Designing a minibinder for a nuclear transport factor 2 family protein

The target is a nuclear transport factor 2 family protein from Mycobacteriales, possibly one domain of a longer chain. Its site is a surface of helices and loops that mixes hydrophobic, polar and charged side chains. The binder is a 91-residue minibinder that meets it mainly with its fourth helix.

Target sequence: MTRSTADNQEVVRRFLASLERLDIPALRELITDDFSWTVPGGLSISGTYEGKSAFENQFLVGAAELFATGTLTFDIKHLFAEGEVVVAEYTGTGKSATTGKPYRNHYCVIFHVRNGKIELGREYMDTAHVAEALLADSPA

Starting binder: SLLEFLEDASEYAQSLDTAEEAEKFFEEVRRVKNKKYRKIAVKALDKVERDLGGDADALQILLYFHAELRRLARKERRRLGLPANGRSRRR

The predicted pose of the binder on its target:
């Protein structure tokens, strides 16, 4: 049904709006209990954050640590939906709290949406830029 | 030590998941007995509250405060010549 596809796109749109603000109460309303989030590559932050607690206390805290407070902004280019799957193409910009450098990355995230809530998100983006801009001041 | 204080506070912040718990923690931070540790922690909390503005809810403040405590702990580890990885570090 075209209506359920548009509803899934709206859930993802609200999730991204809440995520750029790191708004935990809003995000909690949009994700399932078994929610997972996957960061690609071999970075120190890469991997799958399983469950609400790992997402909130590891992934979101990590994001708050890496970005200067209030500087993370998403600009959605496209949302594509088929069934329960939504693919979001967007840019993310911010200021690195670690290096002071500007951050600008291109994201493609695959979302699975079930019963009006997000079950998972898998990121794809430039991991080399993440390492340089956000992680470079982490001494060995 | 300052490092133990920062890491303990960070672990405690991680354990909280309601606005009421967060607000109680902020009050406790302002009443920490060690004056030096209190000054450092309160400065971090005040900065977060200022940067987020008056509309931020307690869990949003807690998230950024937790992140500041982790940054301060990492800074203190560097000052002491210790590895960057701390207790309970998974990311």
């Amino acid at each position: 049904m075209t209506r359920s596809t548009a509803d899934n796109q709206e859930v993802v749109r609200r999730f991204l709006a809440s995520l750029e603000r790191l708004d935990i109460p809003a995000l909690r309303e949009l994700i399932t209990d078994d929610f997972s989030w996957t960061v690609p590559g071999g970075l120190s932050i890469s991997g799958t954050y399983e469950g609400k607690s790992a997402f909130e206390n590891q992934f979101l805290v990590g994001a708050a640590e890496l970005f200067a407070t209030g500087t993370l902004t998403f600009d959605i280019k496209h949302l594509f939906a088929e069934g329960e799957v939504v693919v979001a193409e967007y840019t993310g910009t911010g200021k690195s709290a670690t290096t002071g450098k500007p951050y600008r990355n291109h994201y493609c995230v695959i979302f699975h949406v079930r019963n009006g809530k997000i079950e998972l998100g898998r990121e794809y983006m430039d991991t080399a830029h993440v390492a340089e801009a956000l992680l470079a001041d982490s001494p060995a | 030590s300052l490092l133990e204080f920062l890491e303990d506070a960070s672990e405690y912040a991680q354990s909280l998941d309601t606005a009421e718990e967060a607000e109680k923690f902020f009050e406790e931070v302002r009443r920490v007995k060690n004056k030096k540790y209190r000054k450092i922690a309160v400065k971090a909390l005040d900065k977060v509250e200022r940067d987020l503005g008056g509309d931020a809810d307690a869990l949003q403040i807690l998230l950024y405060f937790h992140a500041e405590l982790r940054r301060l702990a990492r800074k203190e580890r560097r000052r002491l010549g210790l590895p960057a990885n701390g207790r309970s570090r998974r990311r």

Structures and effects on binding here are all computed rather than measured, with each verdict resting on how the modelled interface is rated. Every variant is built from, and compared with, the best design so far, called the incumbent.

In helix 4, the binder's Gln60 hydrogen-bonds to the backbone of target Arg21. Does the Q60D variant outperform the starting design? Prediction: No, it underperforms by a wide margin. The binder can no longer be placed reliably. Aspartate is shorter and cannot donate a hydrogen bond, so it probably loses that link.

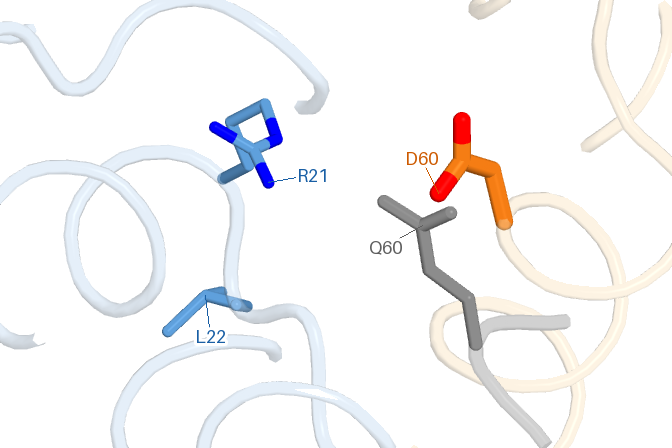
Q60D beside target Arg21 and Leu22, with the old side chain gray, the new one orange and target residues blue. Throughout, dashed lines are the polar contacts of just the one model drawn; the text follows the consensus of the predictions, so the two can differ.

Binder Leu63 nestles among target Leu22, Ile24, Leu60, Val61 and Ala64, while binder Ala67 lies against target Ala64 and Glu65. What is the likely effect of L63W with A67H? Prediction: Likely a large loss in binding. No dependable complex emerges. Both replacements are bulkier, and either could crowd this close fit.

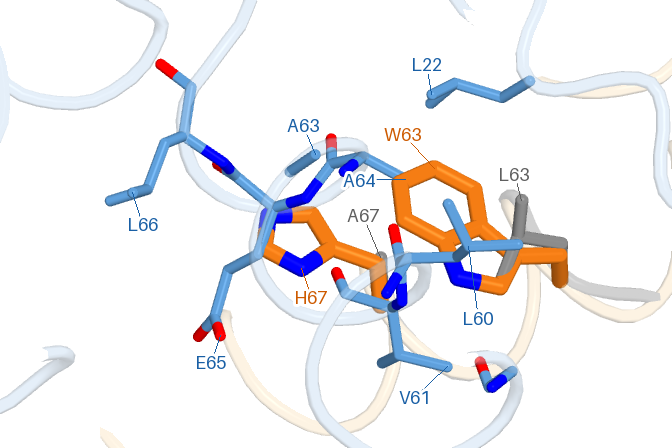
L63W and A67H, laid onto the earlier pose, near target Leu22, Val61, Ala64 and Glu65.

In helix 1, binder Gln14 rests against target Asn57 and makes a backbone hydrogen bond to it. Does Q14M compromise binding? Prediction: No, it roughly matches the incumbent, which stays. Methionine only grazes Asn57. Elsewhere, binder Leu63 loses touch with target Ile24, and binder Arg74 loses its salt bridge to target Glu65, apparently at little cost.

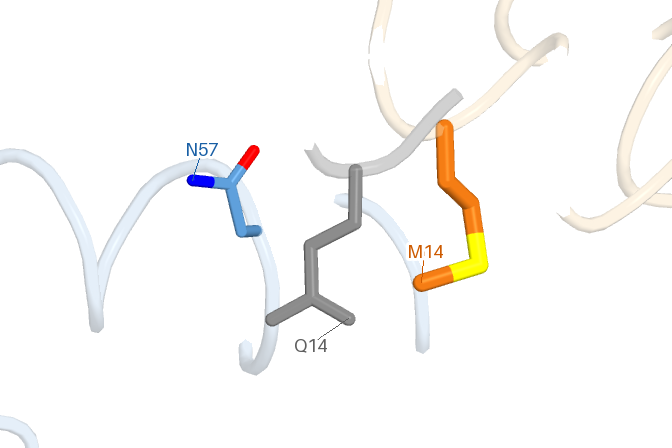
Q14M next to target Asn57.

Binder Asp51, in helix 3, touches target Thr69, and binder Leu59, in helix 4, leans on target Pro25. What would you expect from D51S with L59F? Prediction: Expect weaker binding. The variant's placement is uncertain. Serine may be too short to reach Thr69, or the ring may fit poorly against Pro25.

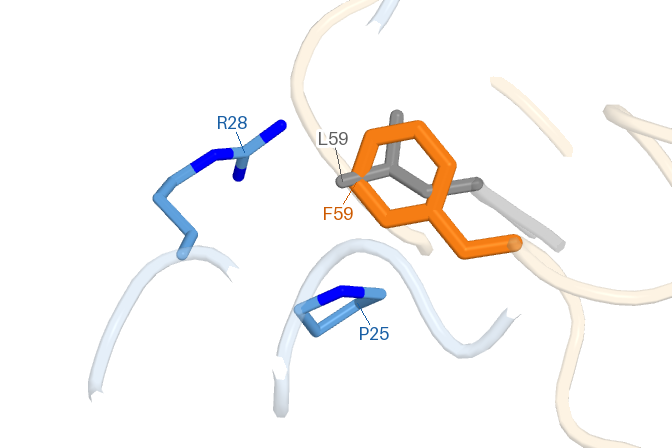
L59F near target Pro25 and Arg28.

The next variant pairs D51S, at the same Thr69 contact, with R71E in helix 4, where binder Arg71 lies against target Glu65. How would binding shift? Prediction: It would likely weaken. The model offers no trustworthy arrangement. Repulsion between the two glutamates is plausible, but D51S appears in both this variant and the last and could share the blame.

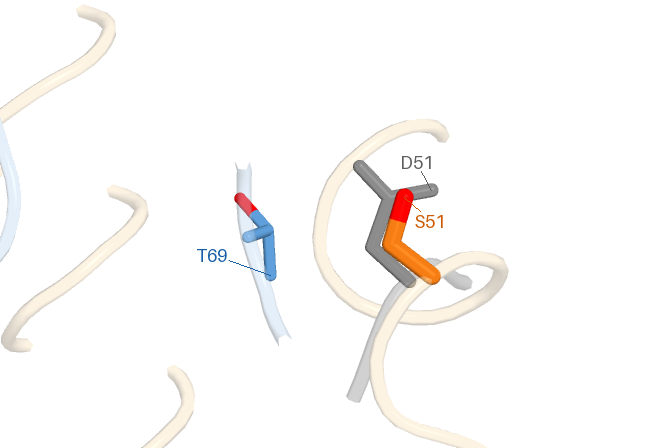
D51S next to target Thr69.

Binder Tyr64, in helix 4, contacts target Leu22, Ala64 and Thr69. Is Y64D a favourable change for binding? Prediction: No, unfavourable. The binder finds no clear seat on the target. A short, charged side chain probably pays too much to shed its water on this partly hydrophobic surface.

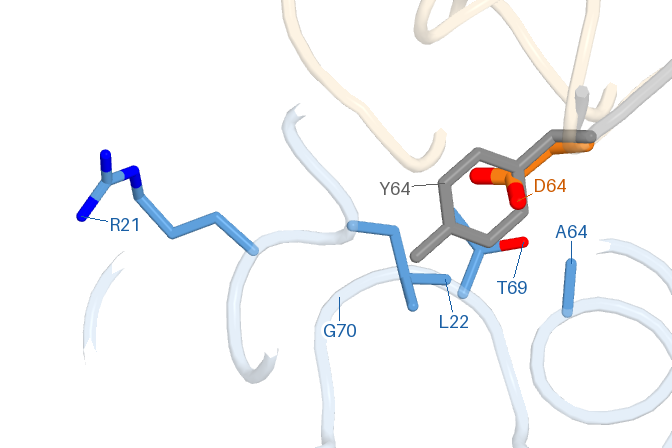
Y64D among target Leu22, Ala64 and Thr69.

Y64Q replaces the same tyrosine, with the same neighbours, by glutamine. Does this variant outperform the incumbent? Prediction: Yes, by a wide margin, and it becomes the new incumbent. Gln64 sits against target Thr69 and hydrogen-bonds to it, while binder Gln60 gains contact with target Asp23. Glutamine is neutral and one carbon longer than aspartate, which probably lets it pair with the threonine without burying a charge.

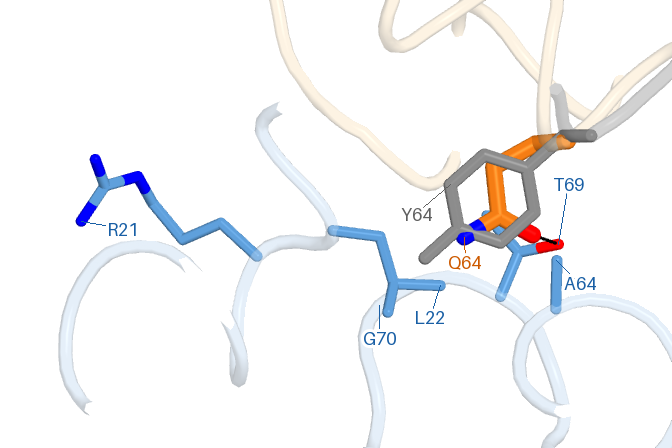
Y64Q among target Leu22, Ala64 and Thr69.

With Y64Q in place, binder Gln14 only brushes target Asn57, and binder Leu63 still fills the hydrophobic patch around target Leu22 and Val61. What is the likely effect of Q14Y with L63F? Prediction: Likely a large loss in binding. The pose is too uncertain to read. A ring at position 63 may again be too bulky, although the tyrosine's part cannot be separated out.

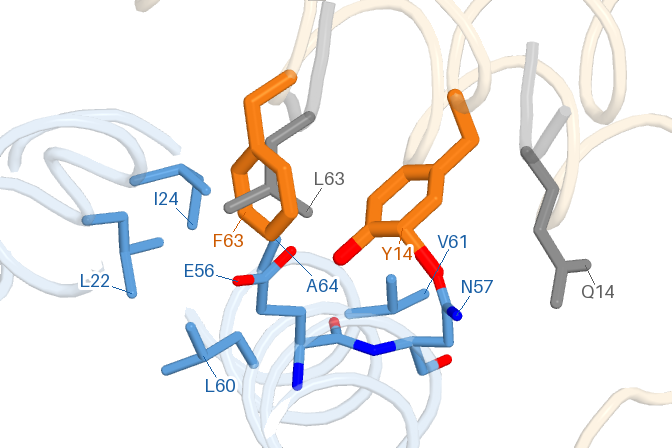
L63F and Q14Y near target Leu22, Ile24, Asn57 and Val61.

Binder Arg71 now hydrogen-bonds to the backbone of target Ala64 and Glu65 and touches target Ala97. One turn along, binder Arg74 forms a salt bridge with Glu65. Does R71Y with R74E compromise binding? Prediction: Yes, severely. No convincing complex forms. The edits remove two positive charges and add a negative one near Glu65, which probably turns attraction into repulsion.

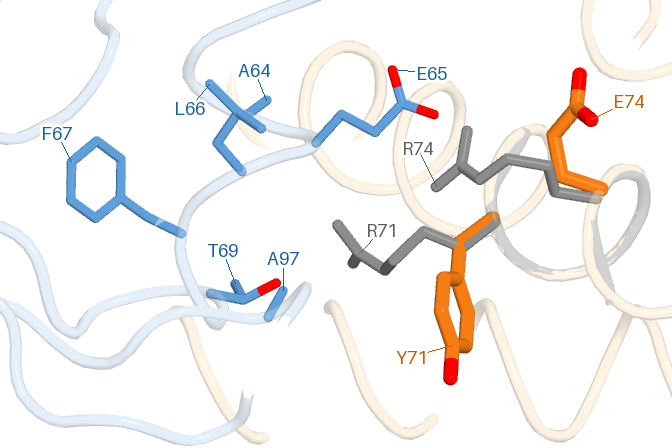
R71Y and R74E, laid onto the earlier pose, near target Ala64, Glu65 and Ala97.

Q14F changes the binder glutamine that skims target Asn57, and R74K changes the arginine paired with target Glu65. What would you expect from the two together? Prediction: Expect stronger binding, probably, so both edits join Y64Q in the incumbent. Phe14 lies across target Asn57 and Val61. Lys74 holds no lasting contact, and binder His66 loses its contact with Val61. The ring's cover of hydrophobic Val61 is a plausible source of the gain, but this variant does not isolate it.

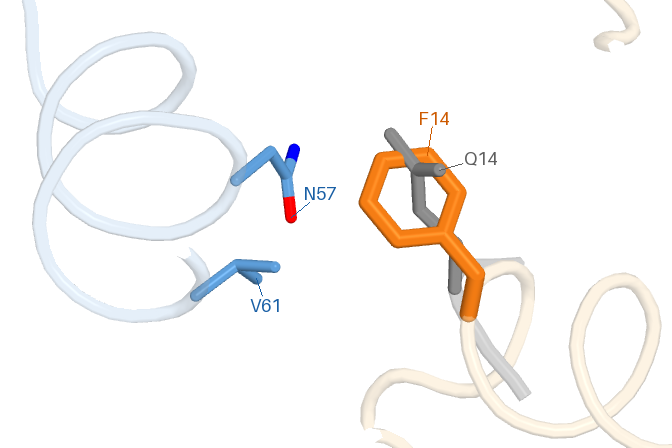
Q14F beside target Asn57 and Val61.

Binder Asp17, in a loop, has only a glancing contact with target Arg28, while binder Leu63 remains in its hydrophobic patch. How would binding shift with D17N and L63D? Prediction: It would likely weaken sharply. The model cannot settle on a placement. Pushing a charge among the target's leucines is the likelier cause, though the edits come together.

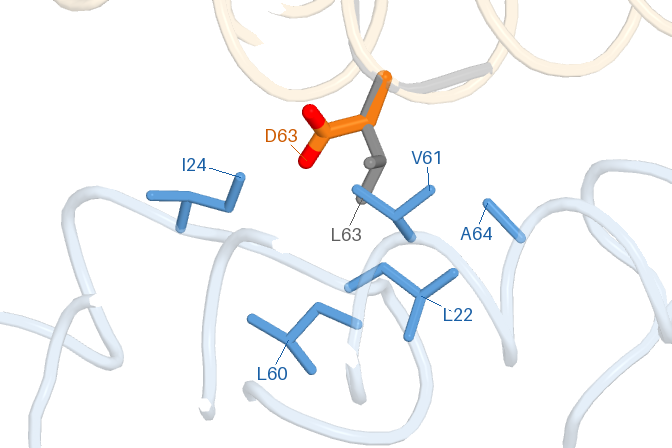
L63D, laid onto the earlier pose, among target Leu22, Ile24, Leu60, Val61 and Ala64.

The binder's loop residue Asp57 touches target Pro25 and sits near the like charge of target Asp23. Binder Gln60 touches Asp23 and bonds to the backbone of target Arg21. Is D57K with Q60Y favourable for binding? Prediction: No, strongly unfavourable. There is no reliable pose to inspect. Lysine ought to complement Asp23, so suspicion falls on the bulky tyrosine displacing the Gln60 hydrogen bond, although lysine is not cleared.

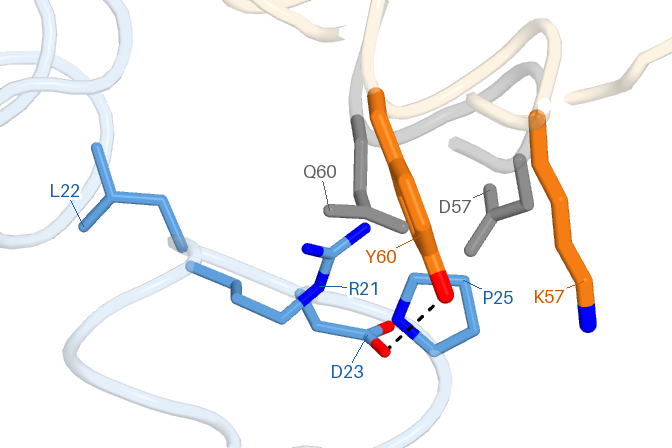
Q60Y and D57K near target Arg21, Asp23 and Pro25.

D17A trims the binder aspartate that brushes target Arg28, and R71E replaces the arginine bonded to the backbone of target Ala64 and Glu65. Does this variant outperform the incumbent? Prediction: No, it falls far short. Its position on the target is unresolved. Both variants containing R71E lose ground, which suggests that an acid is unwelcome beside Glu65.

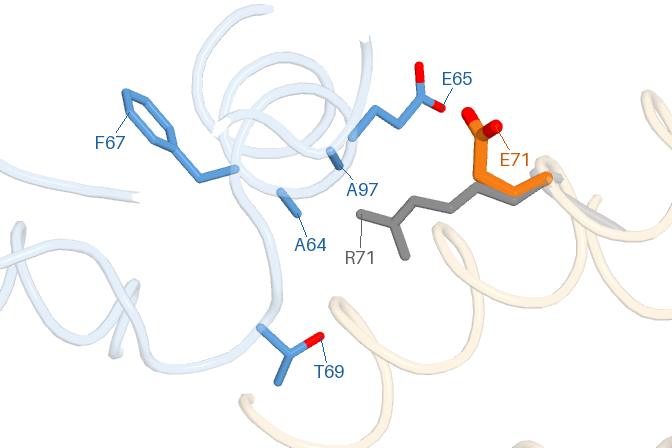
R71E, laid onto the earlier pose, near target Ala64, Glu65 and Phe67.

Binder Phe14 covers target Asn57 and Val61, and binder Asp57 still sits by target Asp23 and Pro25. What is the likely effect of F14W with D57L? Prediction: Likely a large loss in binding. Trp14 keeps both contacts, adds target Ile24 and Glu56, and hydrogen-bonds to target Asn57. Binder His66 regains Val61, and binder Lys74 pairs with target Glu65. On the other side, Leu57 makes no stable contact and binder Gln60 loses touch with Asp23. These contacts do not readily explain so large a drop.

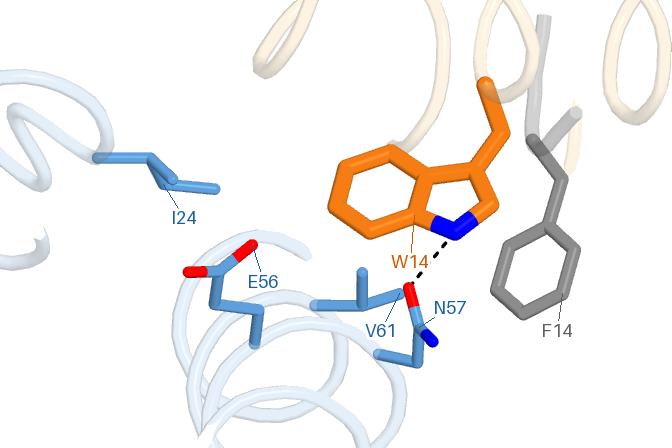
F14W near target Ile24, Glu56, Asn57 and Val61.

F14V puts a small branched side chain in place of the ring on target Asn57 and Val61. Does it compromise binding? Prediction: Yes, it does. Val14 reaches Asn57 but not Val61, and binder Gln60 loses its bond to target Arg21. Binder His66 and Arg70 pick up Val61, binder Arg71 meets target Glu65, and binder Asp57 no longer sits close to target Asp23, but these shifts seem not to compensate. Phenylalanine's reach probably matters.

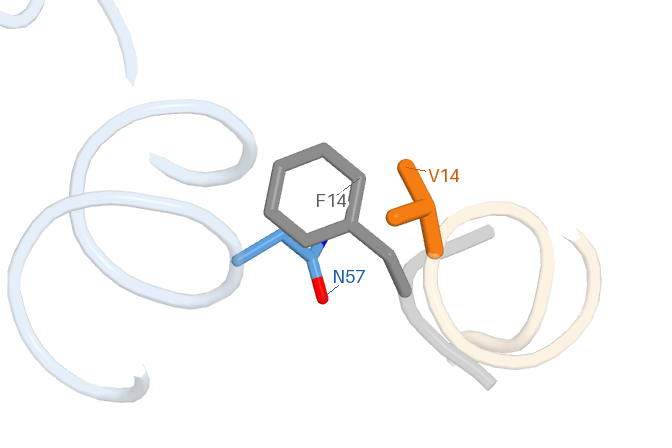
F14V next to target Asn57, with the old binder laid onto the new pose.

In the incumbent, binder Asp57 rests on target Pro25 with its negative charge near target Asp23. What would you expect from D57N? Prediction: Expect stronger binding, probably, and this variant becomes the incumbent. The binder's new asparagine keeps the Pro25 contact and hydrogen-bonds to Asp23. An amide of nearly the same shape appears to turn a repulsion into a bond, which a leucine side chain cannot do.

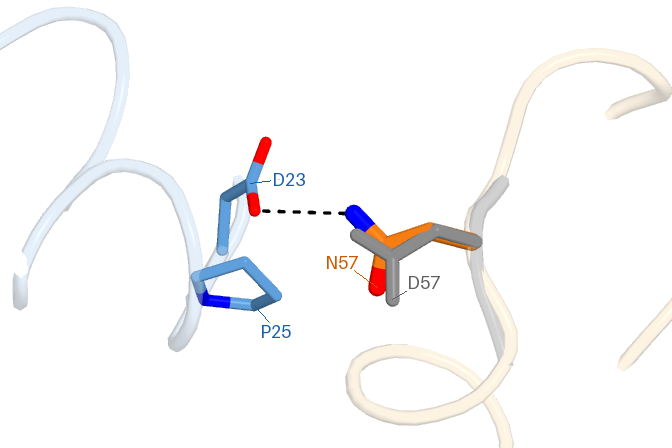
D57N beside target Asp23 and Pro25.

Binder Arg71 now hydrogen-bonds to the backbone of target Ala64, Glu65 and Phe67. How would binding shift with R71V? Prediction: It would likely weaken a great deal. Valine keeps no consistent contact with the target. It has neither arginine's length nor its hydrogen-bond donors, so this single edit points to those backbone bonds as a major anchor.

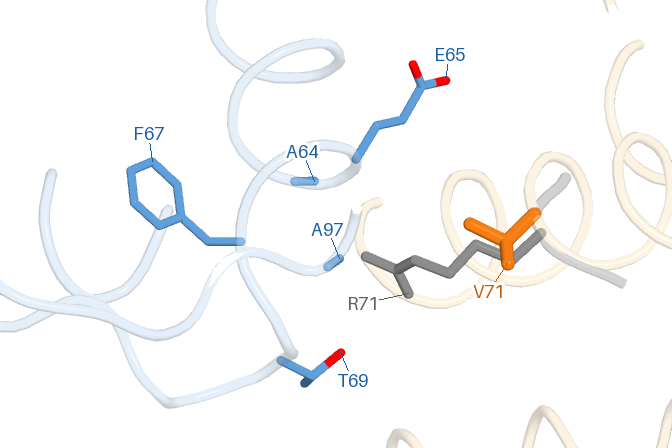
R71V near target Ala64, Glu65 and Phe67.

The best design overall carries Q14F, D57N, Y64Q and R74K. It is predicted to bind far better than the start, and its interface is modelled with confidence.

Final binder: SLLEFLEDASEYAFSLDTAEEAEKFFEEVRRVKNKKYRKIAVKALDKVERDLGGDANALQILLQFHAELRRLAKKERRRLGLPANGRSRRR

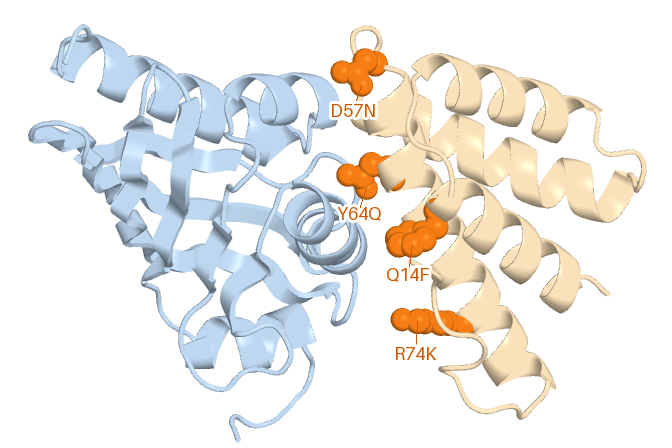
The final complex, with the target pale blue, the binder pale orange and side chains that differ from the start as orange spheres.

The predictions favour a compact hydrophobic centre ringed by hydrogen bonds. At the centre, binder Leu63 fits the patch formed by target Leu22, Ile24, Leu60, Val61 and Ala64, with the binder's small Ala67 alongside. Every variant with a ring or an acid at position 63 fares much worse, though each carries a second edit. At binder position 14, phenylalanine reaches target Val61 and is preferred to valine.

Around that centre, the predictions favour neutral amides at three binder positions: Asn57 for target Asp23, Gln60 for the backbone of target Arg21, and Gln64 for target Thr69. They also favour arginine at binder position 71, to hold the backbone around target Glu65. Binder Arg70 and Arg89 form salt bridges with that glutamate in the final model, while one from position 74 appears dispensable.

The things to avoid are acids at binder positions 57, 60 and 64, probably also at 63 and 71, and a short hydrophobic side chain at 71. Extra contacts alone do not guarantee better predicted binding, so match each side chain's reach, charge and hydrogen-bonding groups to the surface it faces.